The target is the large ribosomal subunit protein uL24 from Gammaproteobacteria, and the binder is a nanobody. The site lies mostly on the target's β-strands, where small hydrophobic side chains sit among charged ones. All structures and outcomes here are computed, and none has been checked by experiment.

Target sequence: MRKIRQEDQVIVIAGRDKGKRGEVVRVLDDDRLVVAGVNLVKKHQRANPQANQQGGILEREAPIHVSNVAIYNEESDRPDRVGIRVEDGRRVRYFKSDGSLVDGE

Starting nanobody: QVQLVESGGGLVQPGGSLRLSCAASGIIFSIYSAGWYRQAPGKQRELVARSSVSGKIIYADSVKGRFTISRDNDKSTVYLQMNSLKPEDTAVYYCNIAVAYPNTDDYISSWGQGTQVTVSS

Here is the predicted structure of the unmutated complex.
Amino acid sequence: MRKIRQEDQVIVIAGRDKGKRGEVVRVLDDDRLVVAGVNLVKKHQRANPQANQQGGILEREAPIHVSNVAIYNEESDRPDRVGIRVEDGRRVRYFKSDGSLVDGE
Amino acid sequence: QVQLVESGGGLVQPGGSLRLSCAASGIIFSIYSAGWYRQAPGKQRELVARSSVSGKIIYADSVKGRFTISRDNDKSTVYLQMNSLKPEDTAVYYCNIAVAYPNTDDYISSWGQGTQVTVSS
Repeated sequence: MRKIRQEDQVIVIAGRDKGKRGEVVRVLDDDRLVVAGVNLVKKHQRANPQANQQGGILEREAPIHVSNVAIYNEESDRPDRVGIRVEDGRRVRYFKSDGSLVDGE
Repeated sequence: QVQLVESGGGLVQPGGSLRLSCAASGIIFSIYSAGWYRQAPGKQRELVARSSVSGKIIYADSVKGRFTISRDNDKSTVYLQMNSLKPEDTAVYYCNIAVAYPNTDDYISSWGQGTQVTVSS
């Protein structure tokens, strides 16, 4: 079970985007994440009139390494850590600071 | 191709309200997460509010209790109700939508062109 998953709320803890919060859009196989609004890079896109596509400079999130983020605990408004425990015969993720479930309920 | 149109910005006095809209076309909106970001001159773009596909909602600490994000999947639109506006809320507000498909390493993230919100007396 991965500690950081798609749709998680994370905060960047290292690098130029330190302090930014975002939703995990994609978890990649090499311990990298795509986080909405984080690590925005400019991409030059050529015009393609046959696809009704205008050219220009677009912004797109580049992947970041999972070590650069922490799970964000919205209840306490702070970075947290993920623990895994068994509840009712299934593995669940919890916030280590307060024991509450990451996935809610 | 995704097209995003933000609207609803403008000039308001401190304490005022605005409602931003972001209409999406060319997509099945219900499978996208959607959010609002803002960028003041000389500053980096920052999260304001976001609504995930599963219904999780987050807010920046500075807007909690004043701003409300909502979405209407039938109209392919995400909204930001901004109440009790302050001068520090002055920025260009951007809509973002994102999705990752399970059978590919690719993902979609698209940004609108922005709508100006100015809060001054």

Numbering is sequential along each chain and follows no antibody scheme. In the starting model, CDR1 and CDR2 meet target Glu23, and CDR2 also reaches target Glu7 and Arg21. CDR3 lies across target Val25, Arg26 and Val34, while framework residues add packing and salt bridges. Each variant is made from the template, meaning the best design so far, and is compared with it.

The first variant changes Tyr32 to Phe in CDR1, where the tyrosine has no lasting contact with the target. Predicted binding is about the same. Phenylalanine makes no lasting contact either, so the hydroxyl seems to matter little to the interface.

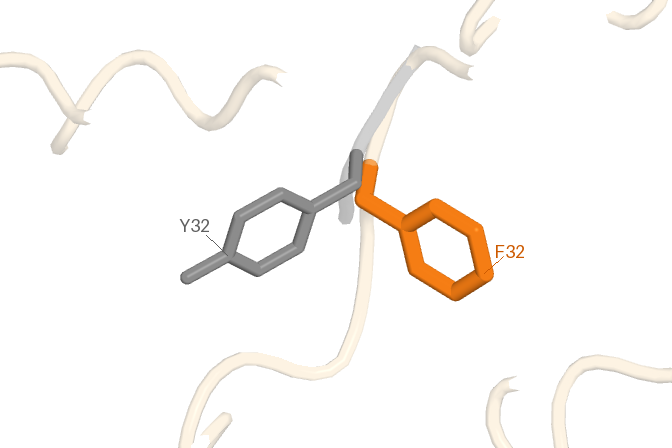
Tyr32 to Phe, with the old side chain in gray and the new in orange; target residues, blue in close-ups, are too distant to be drawn here. Dashes in these pictures mark polar contacts in a single prediction; the text counts only contacts that most of the models share.

Ile58 to Gln in CDR2 is paired with Ser109 to Arg in CDR3. The isoleucine rests against target Gln9 and Glu74, and the serine hydrogen-bonds to target Glu61. This variant comes out far behind in the prediction, and the nanobody cannot be placed reliably. Lost hydrophobic packing or the bulk of arginine could be responsible, but the effects cannot be separated.

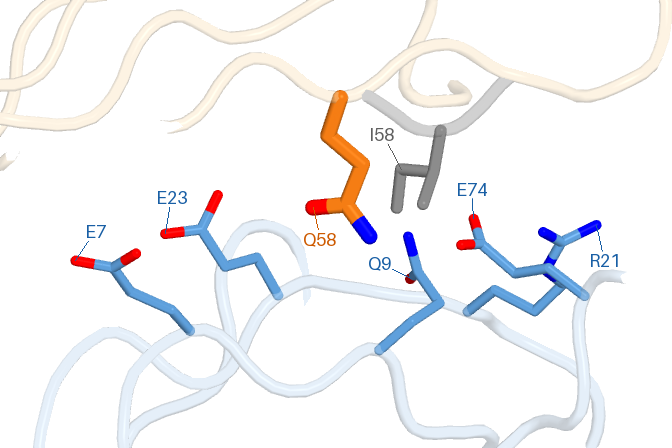
Ile58 to Gln, with target Glu7, Gln9, Arg21, Glu23 and Glu74.

Ser33 to Lys replaces a CDR1 residue that hydrogen-bonds to target Glu23. The change is predicted to diminish binding greatly, leaving no dependable model of the complex. Although lysine complements glutamate in charge, its long side chain probably does not fit where a short hydroxyl already reaches the partner.

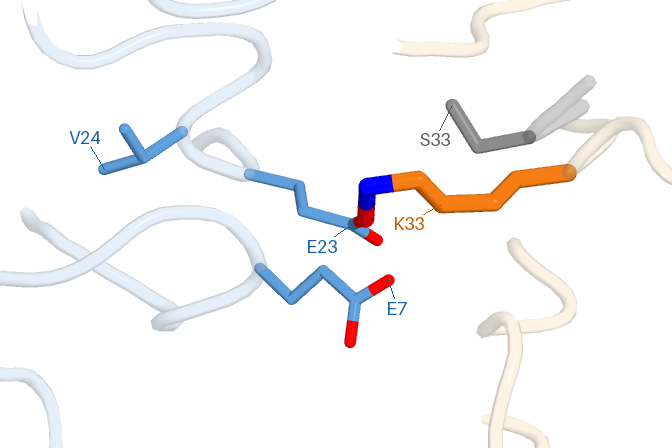
Ser33 to Lys, beside target Glu7, Glu23 and Val24.

In CDR2, Val53 to Ser alters a residue that only grazes target Glu7. The variant comes out level with the template. Serine forms a hydrogen bond to that glutamate, which may be worth little more than the bonds to water it replaces.

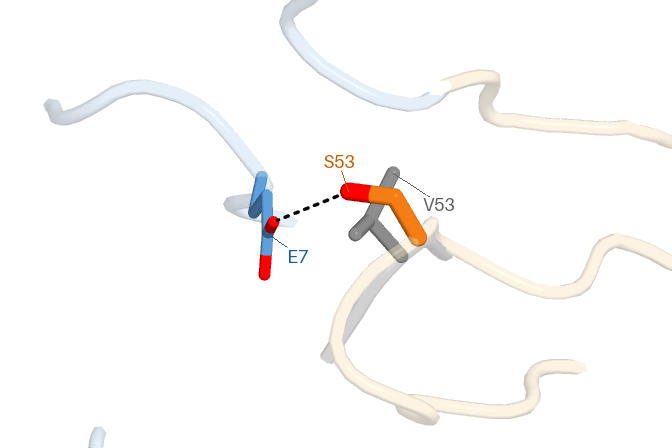
Val53 to Ser, beside target Glu7.

Ile58 to Leu comes together with Ala100 to Asn. The isoleucine contacts target Gln9 and Glu74, while the CDR3 alanine lies against target Val25 and Arg26. The prediction hardly moves. Leu58 sits against target Gln9, Arg21 and Gly22, and Asn100 hydrogen-bonds to target Gln6, but binder Tyr107 loses its hold on target Arg60. Gains and losses plausibly cancel.

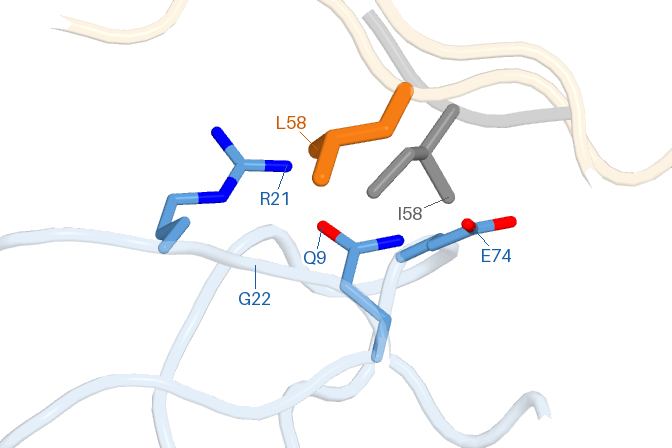
Ile58 to Leu, with target Gln9, Arg21, Gly22 and Glu74.

Val53 to Tyr puts a large aromatic ring where valine brushes target Glu7. Predicted binding stays about where it was. The tyrosine lies against target Gln6 and Glu7 and hydrogen-bonds to the backbone of target Val25. Elsewhere, binder Tyr37 loses its contacts with target Ala36 and Gly37, and binder Asp61 its salt bridge to target Arg21, which may offset the local gain.

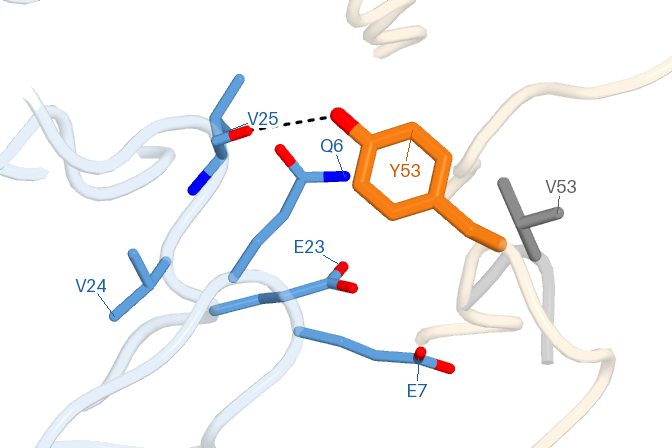
Val53 to Tyr, with target Gln6, Glu7, Glu23, Val24 and Val25.

Tyr59 to Arg changes a CDR2 residue whose backbone hydrogen-bonds to target Arg21. It is predicted to boost binding, and this variant becomes the template. Arginine keeps the backbone bond and adds no contact of its own. Nearby, binder Arg50 now meets target Ala36, binder Ser54 adds a backbone bond to target Glu7, and binder Ile58 trades target Glu74 for Gly22. CDR2 may settle more favorably, but similar shifts occur in variants with no benefit, so the contacts do not fully explain the result.

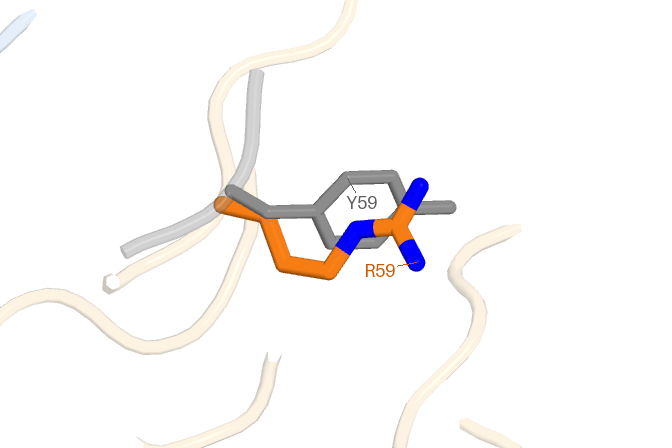
Tyr59 to Arg, with no target residue near enough to be drawn.

Ala98 to Leu enlarges a CDR3 side chain that rests on target Val25. The variant comes out ahead in the prediction, and Leu98 joins Arg59 in the template. Leucine spans target Val25 and Ala36, and covering more of this hydrophobic patch is the likely benefit. The loop also adjusts around target Arg26, which gains a bond to the backbone of binder Asp106 and loses its salt bridge with binder Asp105.

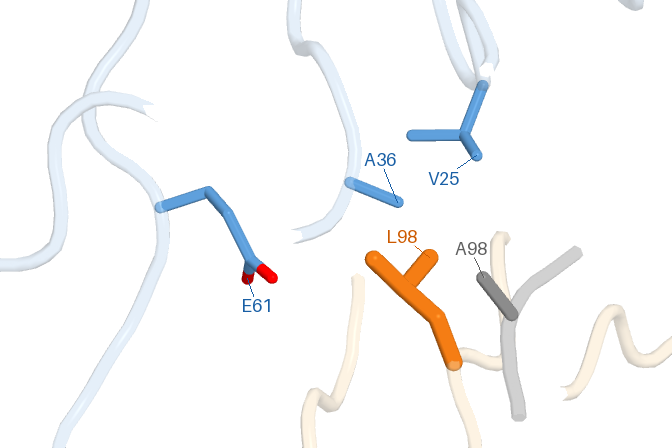
Ala98 to Leu, with target Val25, Ala36 and Glu61.

Lys56 to Asn removes a positive charge from CDR2 that is only marginally in touch with target Glu7 and Asp8. The prediction shows no real difference. Asparagine hydrogen-bonds to target Glu7, perhaps an even trade for a loose electrostatic attraction.

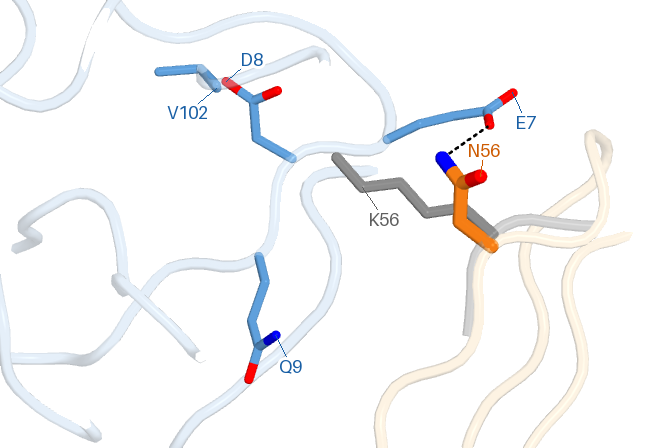
Lys56 to Asn, with target Glu7, Asp8, Gln9 and Val102.

Tyr107 to Leu alters a CDR3 residue that lies against target Val34 and Arg60 and hydrogen-bonds to that arginine and to the backbone of target Glu61. The change is predicted to diminish binding. Leucine retains only the contact with target Val34, and binder Tyr37 and Trp111 both come away from target Gly37. The position appears to need tyrosine's combination of a broad ring and a hydrogen-bonding tip.

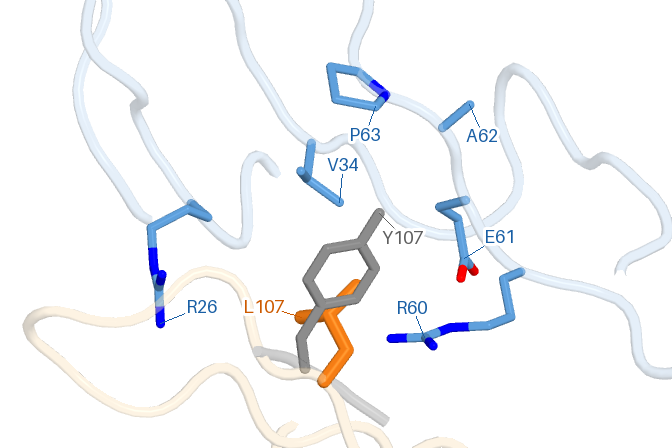
Tyr107 to Leu, with target residues including Arg26, Val34, Arg60 and Glu61.

Gly26 to Tyr adds a ring at a CDR1 position with no persistent target contact. Variant and template come out even in the prediction. The tyrosine finds no steady partner, suggesting that this part of the loop lies outside the working interface.

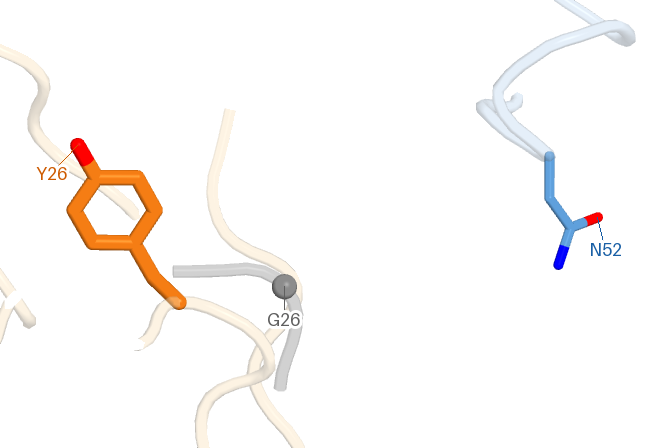
Gly26 to Tyr, near target Asn52.

Tyr101 to Phe and Ile108 to Leu are made together in CDR3. The tyrosine bonds to target Arg26 through its backbone, and the isoleucine has no regular partner on the target. Predicted binding is essentially unchanged. Phe101 keeps the backbone bond and Leu108 stays out of steady contact, so neither change seems to remove anything the interface uses.

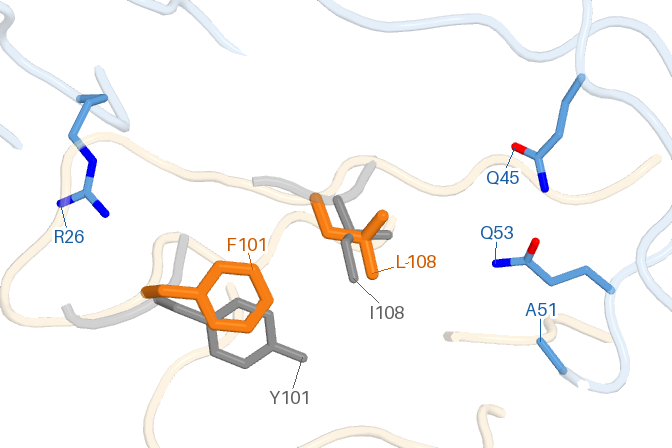
Tyr101 to Phe and Ile108 to Leu, with target Arg26, Gln45, Ala51 and Gln53.

Asp105 to Asn neutralizes a CDR3 residue that, in this template, only skims target Arg26. The prediction is much the same. Asparagine leans on target Leu28 instead. With the earlier salt bridge already gone, the charge probably has little left to contribute.

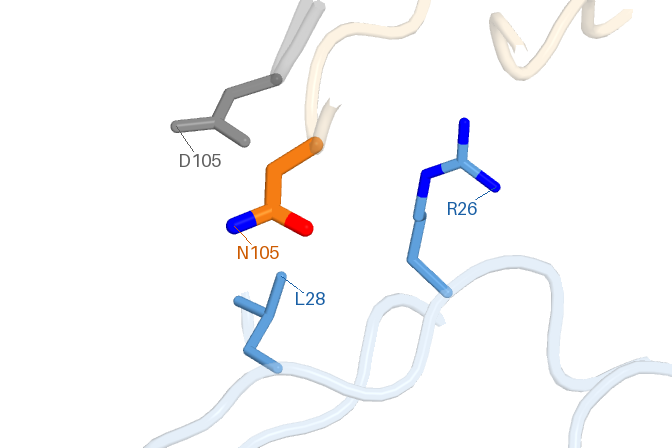
Asp105 to Asn, with target Arg26 and Leu28.

Leu98 to Lys places a charge on the CDR3 side chain that covers target Val25 and Ala36. The variant falls far behind in the prediction, with no trustworthy placement on the target. Burying an ammonium group against this nonpolar patch likely costs too much lost hydration, even with target Glu61 nearby.

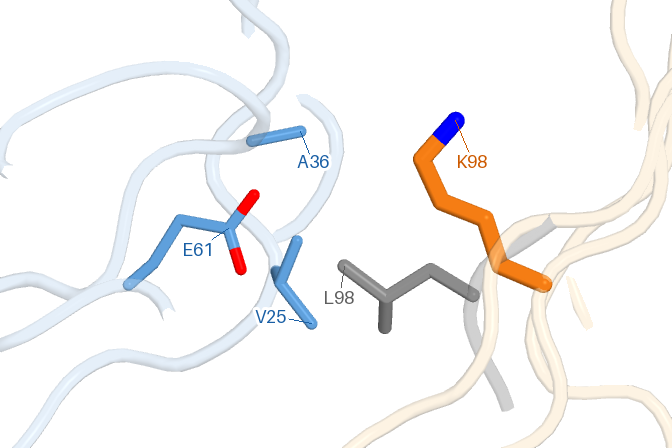
Leu98 to Lys, with target Val25, Ala36 and Glu61.

Val53 to Asp is combined with Tyr107 to Arg. The valine lightly touches target Glu7 and Glu23, while the tyrosine engages target Val34, Arg60 and Glu61. Together the changes are predicted to diminish binding sharply. The nanobody shifts on the target: Arg107 forms a salt bridge with target Glu7 and a backbone bond to target Arg26, binder Ser52 loses target Glu7, and Asp53 has no stable contact. Removing the tyrosine and bringing an acid near the glutamates could both contribute.

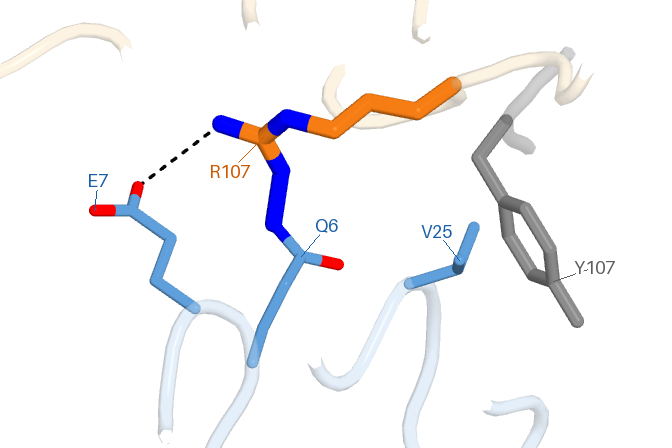
Tyr107 to Arg, with the old binder laid onto the new pose beside target Gln6, Glu7 and Val25.

Gly26 to Glu in CDR1 accompanies Asn96 to Asp at the base of CDR3. The glycine has no steady partner, and the asparagine just reaches target Glu61. In the prediction, this pair comes out far behind. Neither acid makes a lasting contact, while binder Leu98 loses target Ala36 and binder Tyr107 loses target Val34. Repulsion between Asp96 and target Glu61 may unsettle CDR3, although neither change is tested alone.

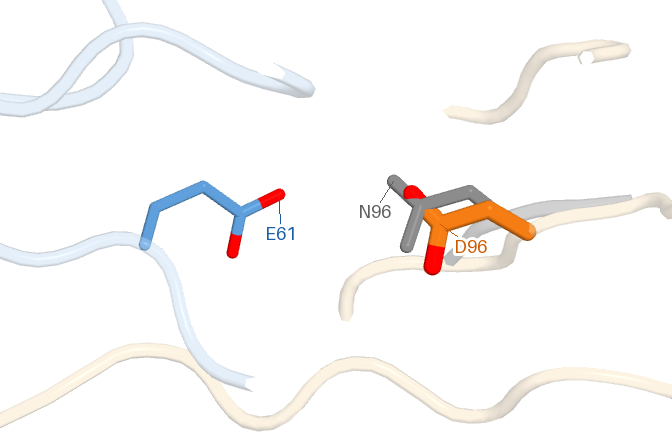
Asn96 to Asp, beside target Glu61.

Thr104 to Arg lengthens a CDR3 residue whose backbone hydrogen-bonds to target Arg26. Predicted binding holds steady. The bond persists, as expected for a main-chain contact, and an added contact between binder Ser52 and target Glu23 brings no evident advantage.

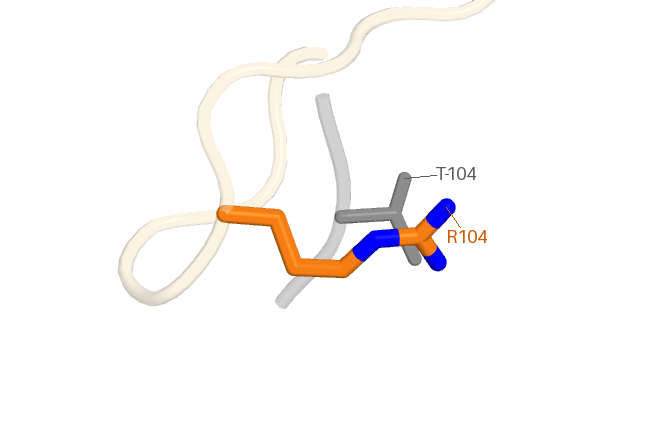
Thr104 to Arg, with no target residue close enough to appear.

Ser33 to His and Ser54 to Ala are made together. Ser33 hydrogen-bonds to target Glu23, and Ser54 in CDR2 bonds to target Glu7 through both side chain and backbone. The pair is predicted to diminish binding severely, and no reliable bound arrangement emerges. Histidine may crowd position 33, as lysine seems to, and alanine lacks the hydroxyl that meets target Glu7. Their separate shares are unknown.

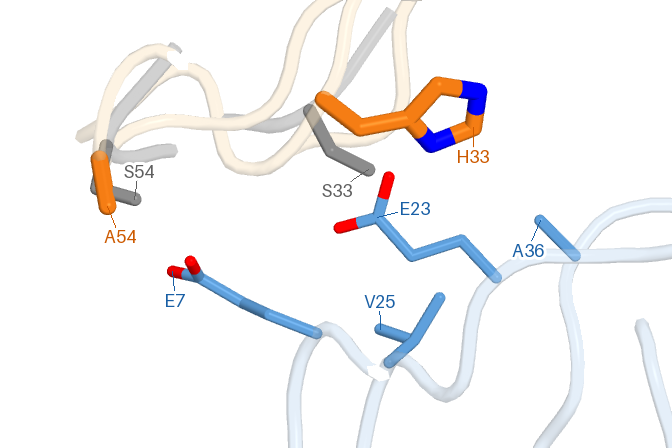
Ser33 to His and Ser54 to Ala, with target Glu7, Glu23, Val25 and Ala36.

Leu98 to Ile is joined by Ala100 to Leu in CDR3. Leu98 covers target Val25 and Ala36, while Ala100 now makes only glancing contact with target Val25 and Arg26. The variant comes out ahead in the prediction, and both changes enter the template. Ile98 keeps the same partners, and Leu100 lies against target Arg26. A closer fit of the β-branched isoleucine, added packing along the arginine, or both could account for the gain.

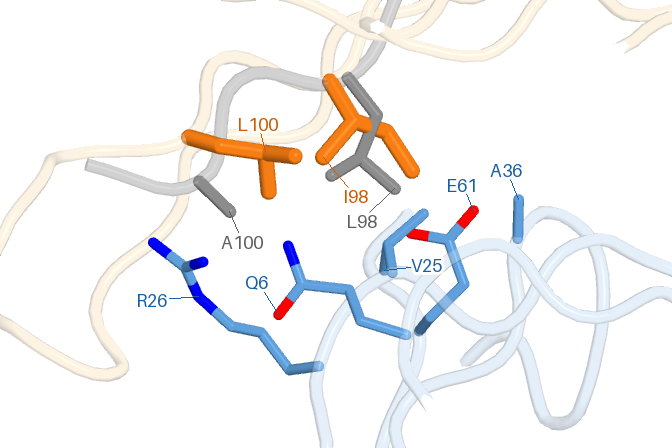
Leu98 to Ile and Ala100 to Leu, with target Gln6, Val25, Arg26, Ala36 and Glu61.

This last template is the best design overall and comes out far ahead of the starting nanobody in the prediction, with a confidently modelled interface. It differs from the start by Tyr59 to Arg, Ala98 to Ile and Ala100 to Leu.

Final nanobody: QVQLVESGGGLVQPGGSLRLSCAASGIIFSIYSAGWYRQAPGKQRELVARSSVSGKIIRADSVKGRFTISRDNDKSTVYLQMNSLKPEDTAVYYCNIIVLYPNTDDYISSWGQGTQVTVSS

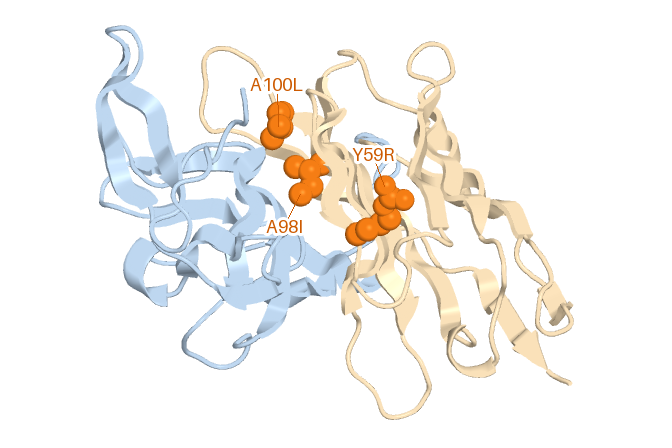
The whole final complex, with the target in pale blue, the binder in pale orange and the side chains that differ from the start as orange spheres.

Against this target, the predictions favor a CDR3 that brings aliphatic bulk to the hydrophobic patch: leucine or isoleucine at binder position 98 over target Val25 and Ala36, with the best result from Ile98 alongside Leu100. They also favor tyrosine at binder position 107, where it combines packing and hydrogen bonds across target Val34, Arg60 and Glu61. The intervening loop holds target Arg26 through its backbone, which probably explains the tolerance for changes at binder positions 101, 104 and 105.

Around that core, the favored design keeps small hydroxyl side chains facing the target's acids, with Ser33 at target Glu23 and Ser52 and Ser54 at target Glu7. Arginine is preferred to tyrosine at binder position 59, for unclear reasons. Binder Arg45, Arg50, Asp61 and Lys64 form salt bridges with target Glu59, Glu23, Arg21 and Asp77, respectively, and framework Tyr37 and Trp111 add packing, though no variant tests these residues.

The predictions argue against lysine at binder position 98, a large side chain at 33 and loss of the tyrosine at 107. Less certainly, since the evidence comes from paired changes, they disfavor new acids beside the target's glutamates and the combination of Gln58 with Arg109. Extra hydrogen bonds from binder positions 53 and 56 are tolerated but bring no predicted gain in binding.